Substitutions in a minibinder against a Rhizobium/Agrobacterium spike base protein

The binder covers a largely hydrophobic surface of strands and adjoining loops on the target, a spike base protein of the RCAP_Rcc01079 family from the Rhizobium/Agrobacterium group. The binder has 91 residues and meets this surface with its second and third helices. All structures and outcomes described here are computed, and none is a laboratory measurement.

Target sequence: MAPRNQFPSRGSLDSATDAFSIAPNDGADLADVPRAIWVGTGGNVALAMASGNVTLMNVPDGTMLPVRPSRVRATGTTASNMVGLL

Starting binder: SNEEMSKMDKTLTKVGKEVLKQIKDPKQKKDFKKLVKILKVYISNYKGSDDPGAKRLLLDLIEFNRGQREDLLEEVFDEETAKEIVDRIFN

Here is the predicted structure of the unmutated complex.
Amino acid sequence: MAPRNQFPSRGSLDSATDAFSIAPNDGADLADVPRAIWVGTGGNVALAMASGNVTLMNVPDGTMLPVRPSRVRATGTTASNMVGLL
Amino acid sequence: SNEEMSKMDKTLTKVGKEVLKQIKDPKQKKDFKKLVKILKVYISNYKGSDDPGAKRLLLDLIEFNRGQREDLLEEVFDEETAKEIVDRIFN
């Protein structure tokens, strides 16, 4: 019986079906909650999560963050060219 | 814990250098460096946070990075070797 190698590497990163540009905004939630955020130009990313606010510091250029925030806050965010993946 | 993260960071530096020397393909080498870089960022963010919710998120991100690293190393070496390398870093 072959070993099962199905879990994290196959099912968790399906191709995105849609994408939208993220403009950090203190006053509004994202129109949709993404499955991941691509960070084109690195820096700090201030996220509003269900559990509270989290700022990820010093995120590198071209990073795929597997996060599902309700909002990307302008205060605290220095990264840019971000895209939400659905 | 912060102590476990500090140990992981030291092991990542040491083992990462050894593994990087063994990767021949320039693209695979670049991809591995990137995964190491982001893992160090997650570790730093974990240690710098006092919020349990933030720490939980960062543990999830670290686990996601582990999966990506296992996949890359399986392409470079083989499944058994890749598992051993990852286990050295995360255990």
């Amino acid at each position: 019986m072959a070993p099962r190698n199905q879990f994290p590497s196959r099912g968790s990163l399906d191709s995105a079906t849609d994408a939208f540009s993220i403009a950090p905004n203190d006053g509004a939630d994202l129109a949709d909650v993404p499955r991941a955020i691509w960070v084109g130009t690195g820096g700090n990313v201030a996220l509003a999560m269900a559990s509270g606010n989290v700022t990820l510091m010093n995120v590198p250029d071209g990073t795929m963050l597997p996060v599902r925030p309700s909002r990307v806050r302008a205060t605290g965010t220095t990264a840019s060219n971000m895209v939400g993946l659905l | 814990s912060n102590e476990e993260m500090s140990k992981m960071d030291k092991t990542l530096t040491k083992v990462g250098k050894e593994v990087l020397k063994q990767i021949k393909d320039p693209k695979q080498k670049k991809d591995f460096k990137k995964l190491v870089k982001i893992l160090k960022v997650y570790i730093s963010n974990y240690k710098g946070s006092d919020d349990p919710g933030a720490k939980r998120l960062l543990l999830d991100l670290i686990e996601f990075n582990r999966g990506q690293r296992e996949d890359l190393l399986e392409e470079v070496f083989d499944e058994e070797t890749a598992k051993e390398i990852v286990d050295r870093i995360f255990n």

Each mutant is made from, and compared with, the best design so far, called the reference. The starting binder is the first reference.

Mutant 1. V41→A shortens a helix 2 side chain that rests on target P60, and D71→E lengthens a helix 3 side chain that lies against target S9. The pair is disfavored by the calculation. No reliable binding pose emerges, so new contacts cannot be assigned. Alanine may be too small to cover the proline ring, although this mutant alone cannot separate the two substitutions.

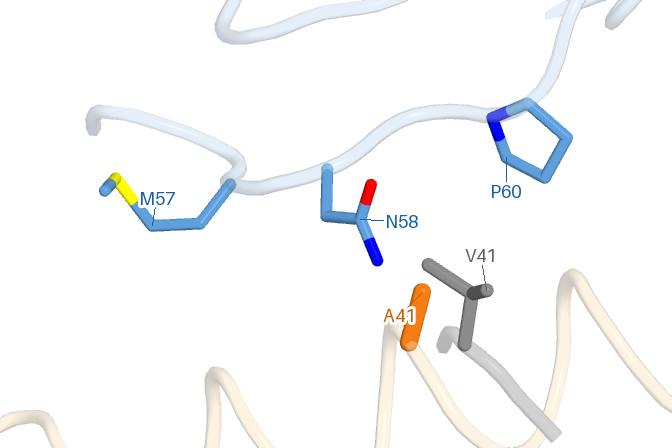
V41→A is shown near target M57, N58 and P60, with the old side chain gray, the new one orange and target residues blue, as in all close-ups. Throughout, dashed lines are the polar contacts of just the one model drawn; only those that persist from model to model count as bonds in the text.

Mutant 2. N45→M, L57→E and F64→Y are made together. Binder N45 lies against target L56 and M57 and hydrogen-bonds to the backbone of the latter. Binder L57 contacts target M49 and V54, and binder F64 contacts target P66. The combination is expected to reduce affinity sharply, and its placement on the target is uncertain. A plausible cause is the cost of burying a glutamate charge against methionine and valine.

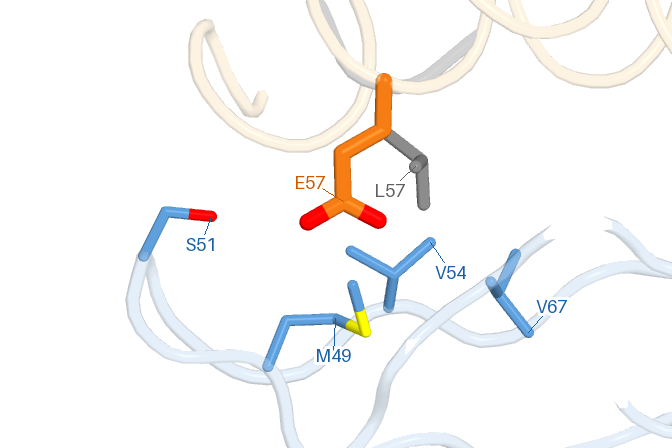
L57→E is shown with target M49, S51, V54 and V67, with the mutant laid onto the reference pose.

Mutant 3. N45→D and L57→H alter the binder residues that meet target L56 and M57, and target M49 and V54, respectively. R56→Y replaces an arginine that only grazes target S51. The calculation strongly disfavors this mutant and finds no dependable pose. Aspartate lacks the amide hydrogen-bond donor of asparagine, and histidine brings a polar ring to a nonpolar patch, so either could contribute.

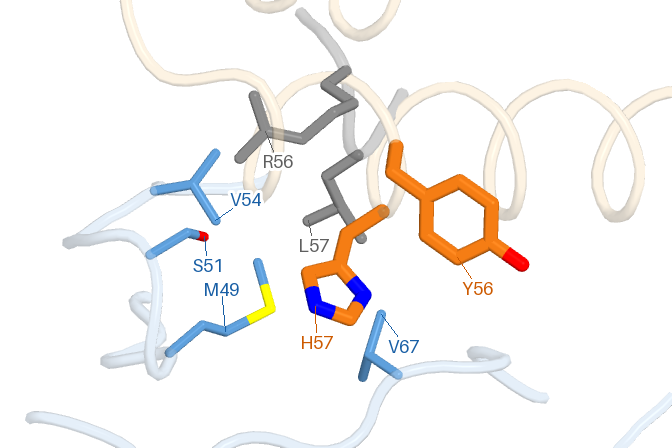
L57→H and R56→Y are shown with target M49, S51, V54 and V67.

Mutant 4. L61→Q changes a helix 3 leucine that sits against target L56 and P66. This single substitution is expected to reduce affinity greatly, and the binder no longer has a well-defined position. Glutamine is similar in size to leucine, which suggests that the difficulty is its polar amide in a hydrophobic site.

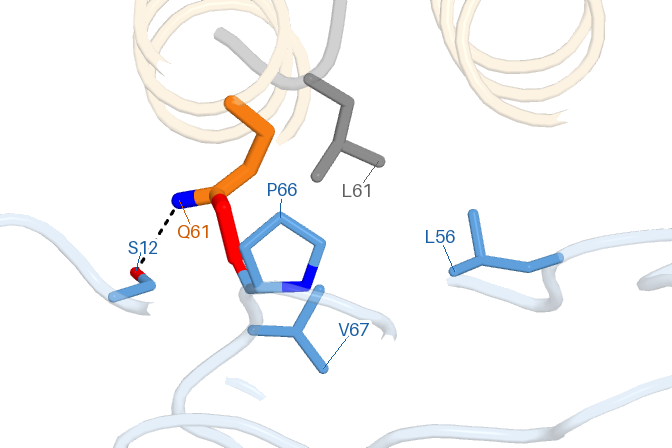
L61→Q is shown with target S12, L56, P66 and V67.

Mutant 5. S44→A in helix 2 and D87→E in helix 4 replace residues that have no consistent contact with the target. Predicted affinity is essentially unchanged, and the reference is retained. Neither new side chain engages the target, as might be expected for conservative changes outside the interface.

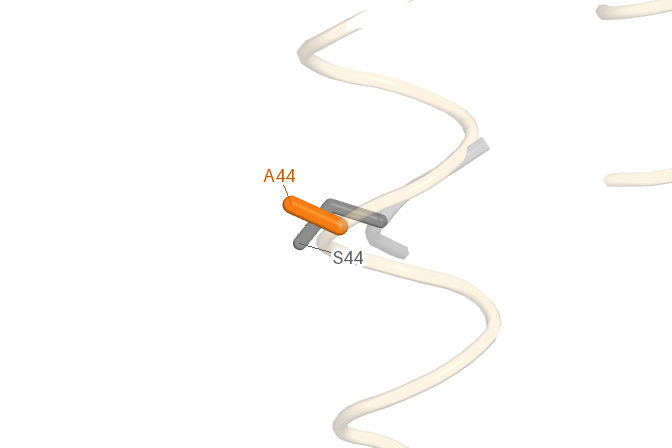
S44→A is shown, with no target residue close enough to be drawn.

Mutant 6. N45→M alone replaces the asparagine that touches target L56 and M57 and bonds to the M57 backbone. The calculation is about indifferent to it, and it is not carried forward. The pose shifts so that the methionine meets target L56 and V59. Binder L57 and L58 gain contact with target L56, while binder K37 and I38 leave target P60, and I38 also leaves target T63. The new hydrophobic contacts appear to offset those lost, so the backbone hydrogen bond is not indispensable.

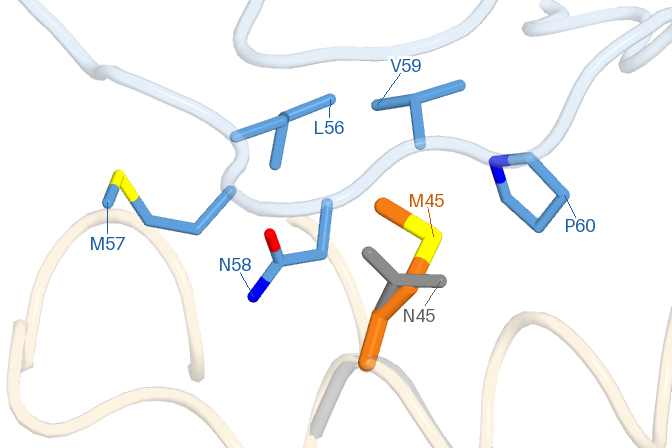
N45→M is shown with target L56, M57, N58, V59 and P60, with the old binder laid onto the new pose.

Mutant 7. V41→A, now by itself, trims the side chain that rests on target P60. It is expected to reduce affinity, and no trustworthy pose is obtained. This substitution is therefore sufficient to account for the result of mutant 1. The branched valine probably supplies coverage of the proline that a methyl group cannot.

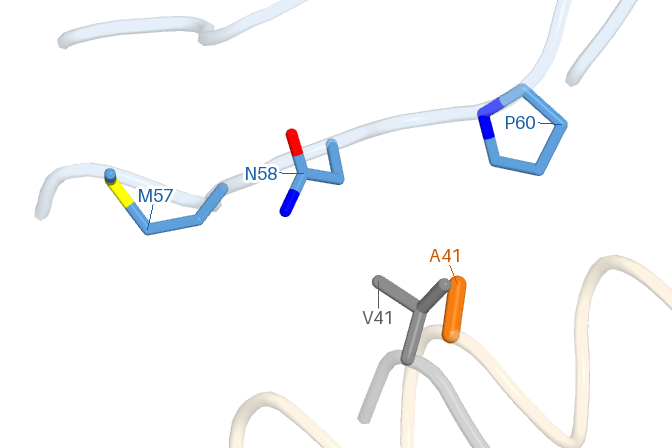
V41→A is shown with target M57, N58 and P60.

Mutant 8. L61→F puts an aromatic ring in place of the leucine against target L56 and P66. The substitution is heavily disfavored by the calculation, which cannot place the binder with confidence. Together with mutant 4, this suggests that the site selects for shape as well as hydrophobicity, with too little room for a rigid ring.

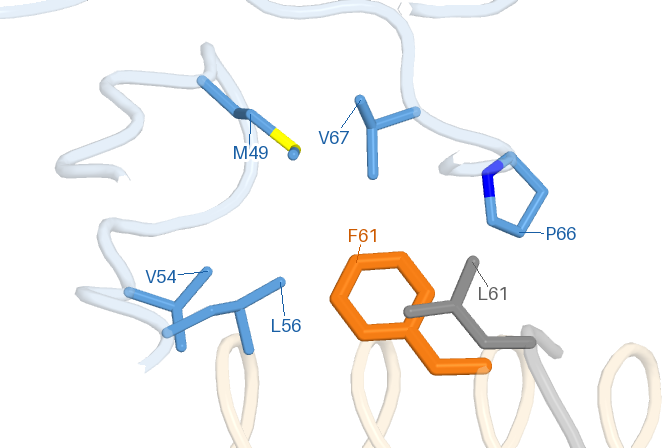
L61→F is shown with target M49, V54, L56, P66 and V67.

Mutant 9. K34→H, L58→I and E70→Q are combined. Binder K34 hydrogen-bonds to the backbone of target G62, binder L58 brushes target L56, and binder E70 has no persistent contact. The mutant is expected to enhance affinity substantially and becomes the reference, with all three substitutions carried forward. H34 keeps the backbone bond, I58 still brushes target L56, and Q70 lightly touches target R10. Binder Y42 gains contact with target L65, while binder I38 loses target P60. These modest changes do not readily explain so large a gain, and no single substitution can be credited.

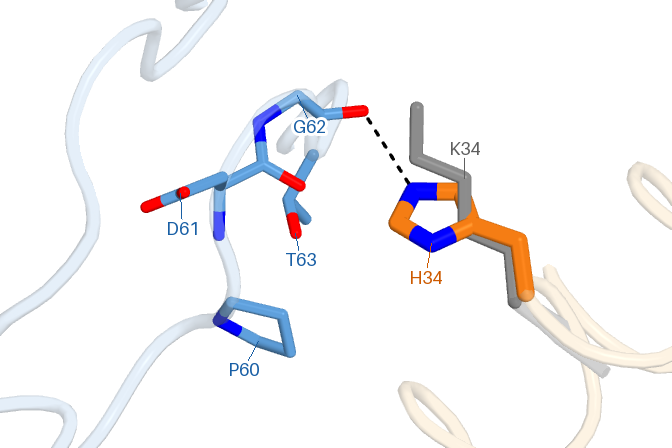
K34→H is shown with target P60, D61, G62 and T63.

Mutant 10. F64→H, E74→K and E75→W are all in helix 3. In the new reference, binder F64 lies against target G11, L13 and P66, binder E74 forms a salt bridge with target R10, and binder E75 makes no steady contact. The calculation disfavors the set by a wide margin. H64 retains only target P66, K74 and W75 do not engage the target, and binder Y42 loses target L65. Reduced nonpolar coverage and a charge reversal near the arginine are both likely costs.

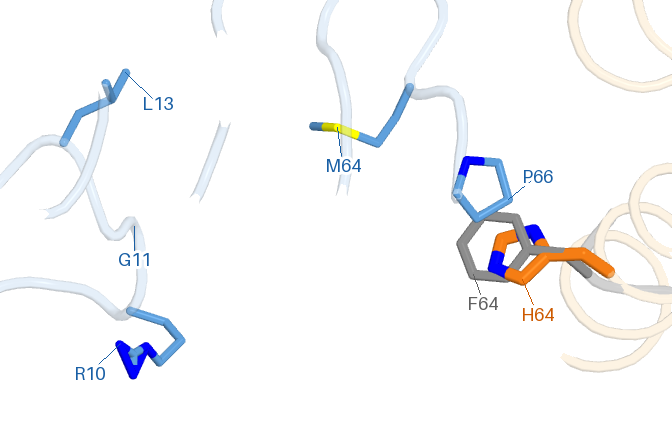
F64→H is shown with target R10, G11, L13, M64 and P66.

Mutant 11. I58→F and G67→Y enlarge two binder residues that make only marginal contact, with target L56 and R10 respectively. A large reduction in affinity is expected. F58 does lie against target V54 and L56, but Y67 finds no stable partner and binder Y42 loses target L65. The added bulk may disturb the seating of the helices, and the new contact evidently does not compensate.

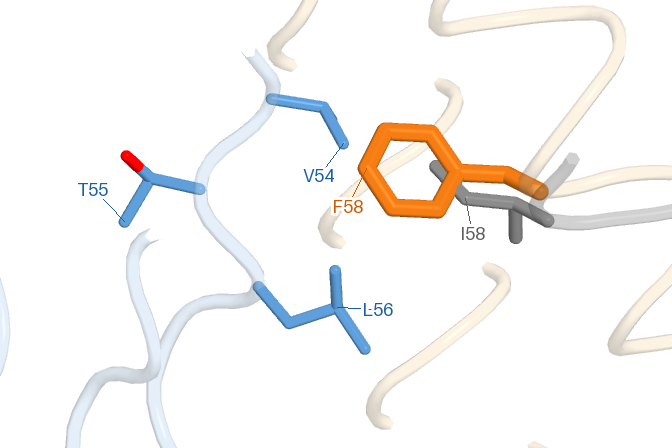
I58→F is shown with target V54, T55 and L56.

Mutant 12. F64→Y adds a hydroxyl to the ring that meets target G11, L13 and P66, and D71→W removes an aspartate that is salt-bridged to target R10. This pair is strongly disfavored by the calculation. Y64 keeps only target P66, W71 has no lasting contact, and binder Y42 again loses target L65. As in mutant 10, a more polar ring and a lost salt bridge occur together, so their costs cannot be separated.

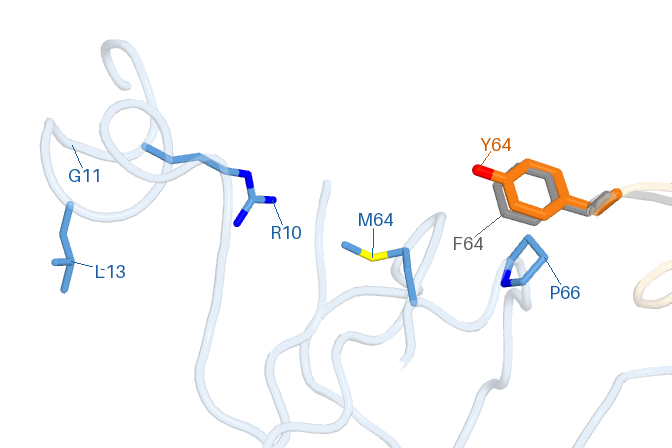
F64→Y is shown with target R10, G11, L13, M64 and P66.

Mutant 13. N45→D alters the binder residue at target L56 and M57, A54→R replaces an alanine against target V54, and E75→L changes a position with no regular contact. Affinity is expected to fall steeply, and the pose is unresolved. A long, charged arginine may not fit where a methyl group meets the target strand, and aspartate is probably a poor partner for the nonpolar side chains and backbone near position 45.

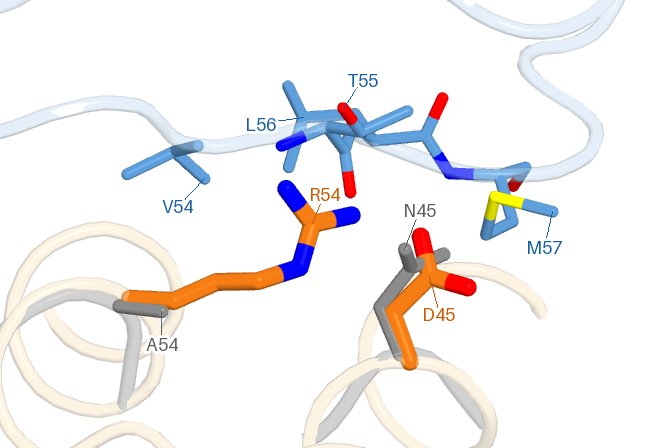
A54→R and N45→D are shown with target V54, T55, L56 and M57, with the mutant laid onto the reference pose.

Mutant 14. R69→I replaces a helix 3 arginine that has no steady contact with the target. The substitution is favored by the calculation and is carried into the new reference. I69 does not engage the target either, but binder I38 regains its contact with target P60. The effect is presumably indirect, perhaps through the way the binder's helices fit together.

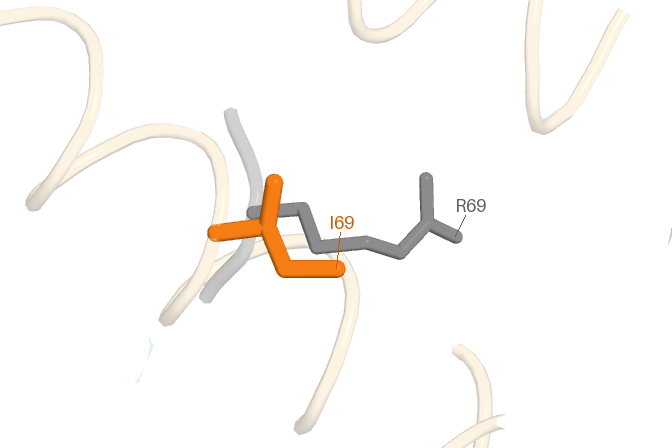
R69→I is shown, with no target residue close enough to be drawn.

Mutant 15. L57→A shortens the leucine at target M49 and V54, D60→G removes a side chain with no consistent contact, and E74→D shortens the glutamate paired with target R10. Together they are expected to reduce affinity severely. The pose shifts, A57 only skims target M49, and D74 loses the salt bridge. Both shortened side chains seem to lack the necessary reach, and glycine may also destabilize the helix.

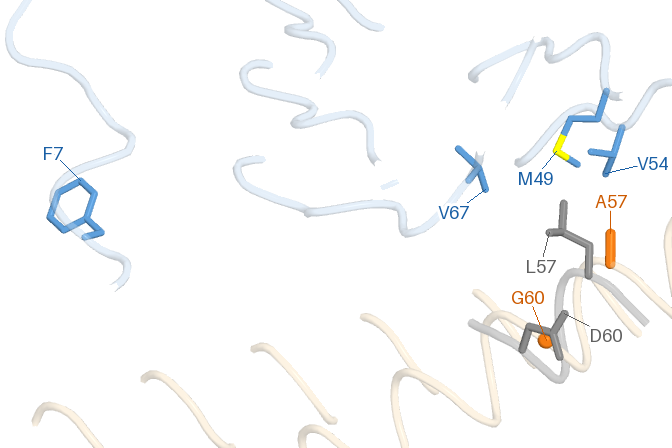
L57→A and D60→G are shown with target F7, M49, V54 and V67.

Mutant 16. N45→M, A54→W and F64→W replace the binder residues that contact target L56 and M57, target V54, and target G11, L13 and P66, respectively. The calculation strongly disfavors the result and yields no credible pose. Because N45→M alone was tolerated in the starting binder, crowding by one or both tryptophans is the more likely cause.

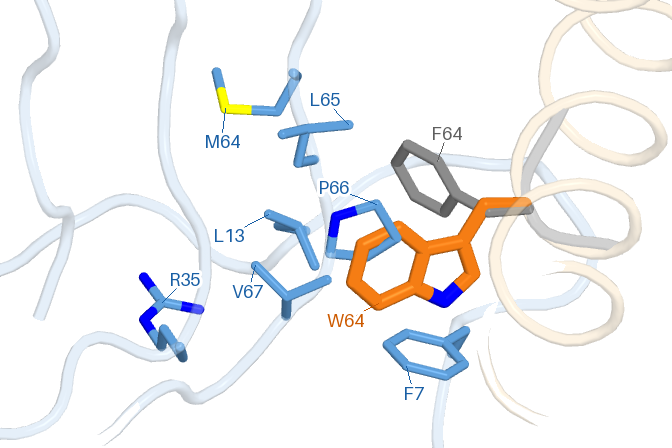
F64→W is shown with target F7, L13, R35, M64, L65, P66 and V67, with the mutant laid onto the reference pose.

Mutant 17. E4→R changes a helix 1 residue with no stable target contact, and Y42→H changes the helix 2 tyrosine against target L65. The pair is expected to enhance affinity, and both substitutions enter the reference. R4 remains uninvolved, and H42 only grazes target L65. However, binder L57 gains target V67, binder I58 settles against target L56, and binder F64 gains target M64. The smaller ring may let helix 3 sit closer, although an effect of the charge change at position 4 is not excluded.

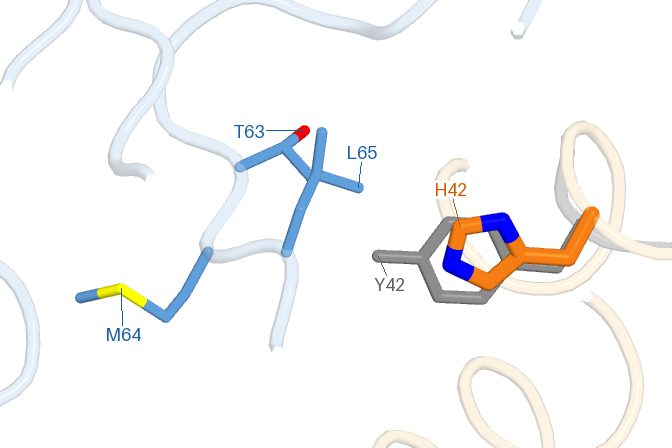
Y42→H is shown with target T63, M64 and L65.

Mutant 18. H34→E replaces a histidine that now hydrogen-bonds to the backbone of target D61 and G62. The calculation disfavors the substitution, and the reference stands. E34 makes no sustained contact with the target. Lysine and histidine can both donate hydrogen bonds to backbone carbonyls, whereas glutamate cannot and may also be repelled by target D61.

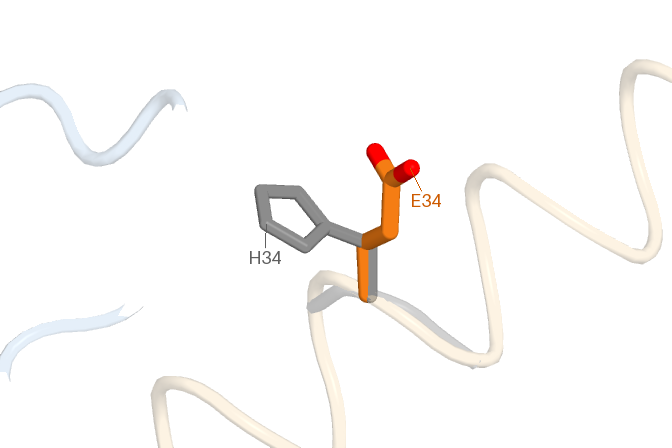
H34→E is shown with the old binder laid onto the new pose and no target residue close enough to be drawn.

The best design overall is mutant 17, which carries E4→R, K34→H, Y42→H, L58→I, R69→I and E70→Q. It is strongly favored by the calculation over the starting binder, and its interface is predicted with confidence.

Final binder: SNERMSKMDKTLTKVGKEVLKQIKDPKQKKDFKHLVKILKVHISNYKGSDDPGAKRLILDLIEFNRGQIQDLLEEVFDEETAKEIVDRIFN

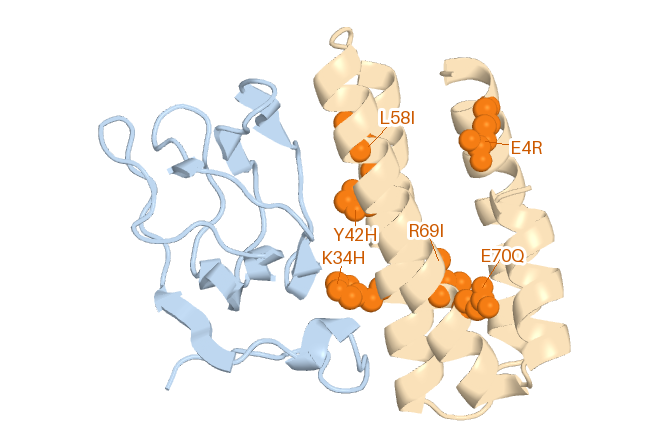
The final complex is shown with the target pale blue, the binder pale orange and the side chains that differ from the start as orange spheres.

Against this target, the predictions favor a closely fitted hydrophobic center on helix 3. Binder L61 covers target L56 and P66, and neither glutamine nor phenylalanine substitutes for it. Around it, binder A54 meets target V54, L57 meets target M49, V54 and V67, I58 meets target L56, and F64 meets target L13, M64 and P66. The preferred pattern is a small residue at 54, aliphatic side chains at 57 and 58, and an unsubstituted phenyl ring at 64, although this rests on mutants with several changes.

On helix 2, the predictions favor valine over alanine at 41, which covers target P60 together with binder K37 and I38. They also favor a hydrogen-bond donor at 34 for the backbone of target D61 and G62, and a neutral residue at 45, either asparagine or methionine. Acidic residues at 71 and 74 appear worth keeping near target R10, though neither was changed alone. The changes to avoid are added charge, polarity or bulky rings in the hydrophobic center, shortening of the side chains that cover it, and glutamate at position 34.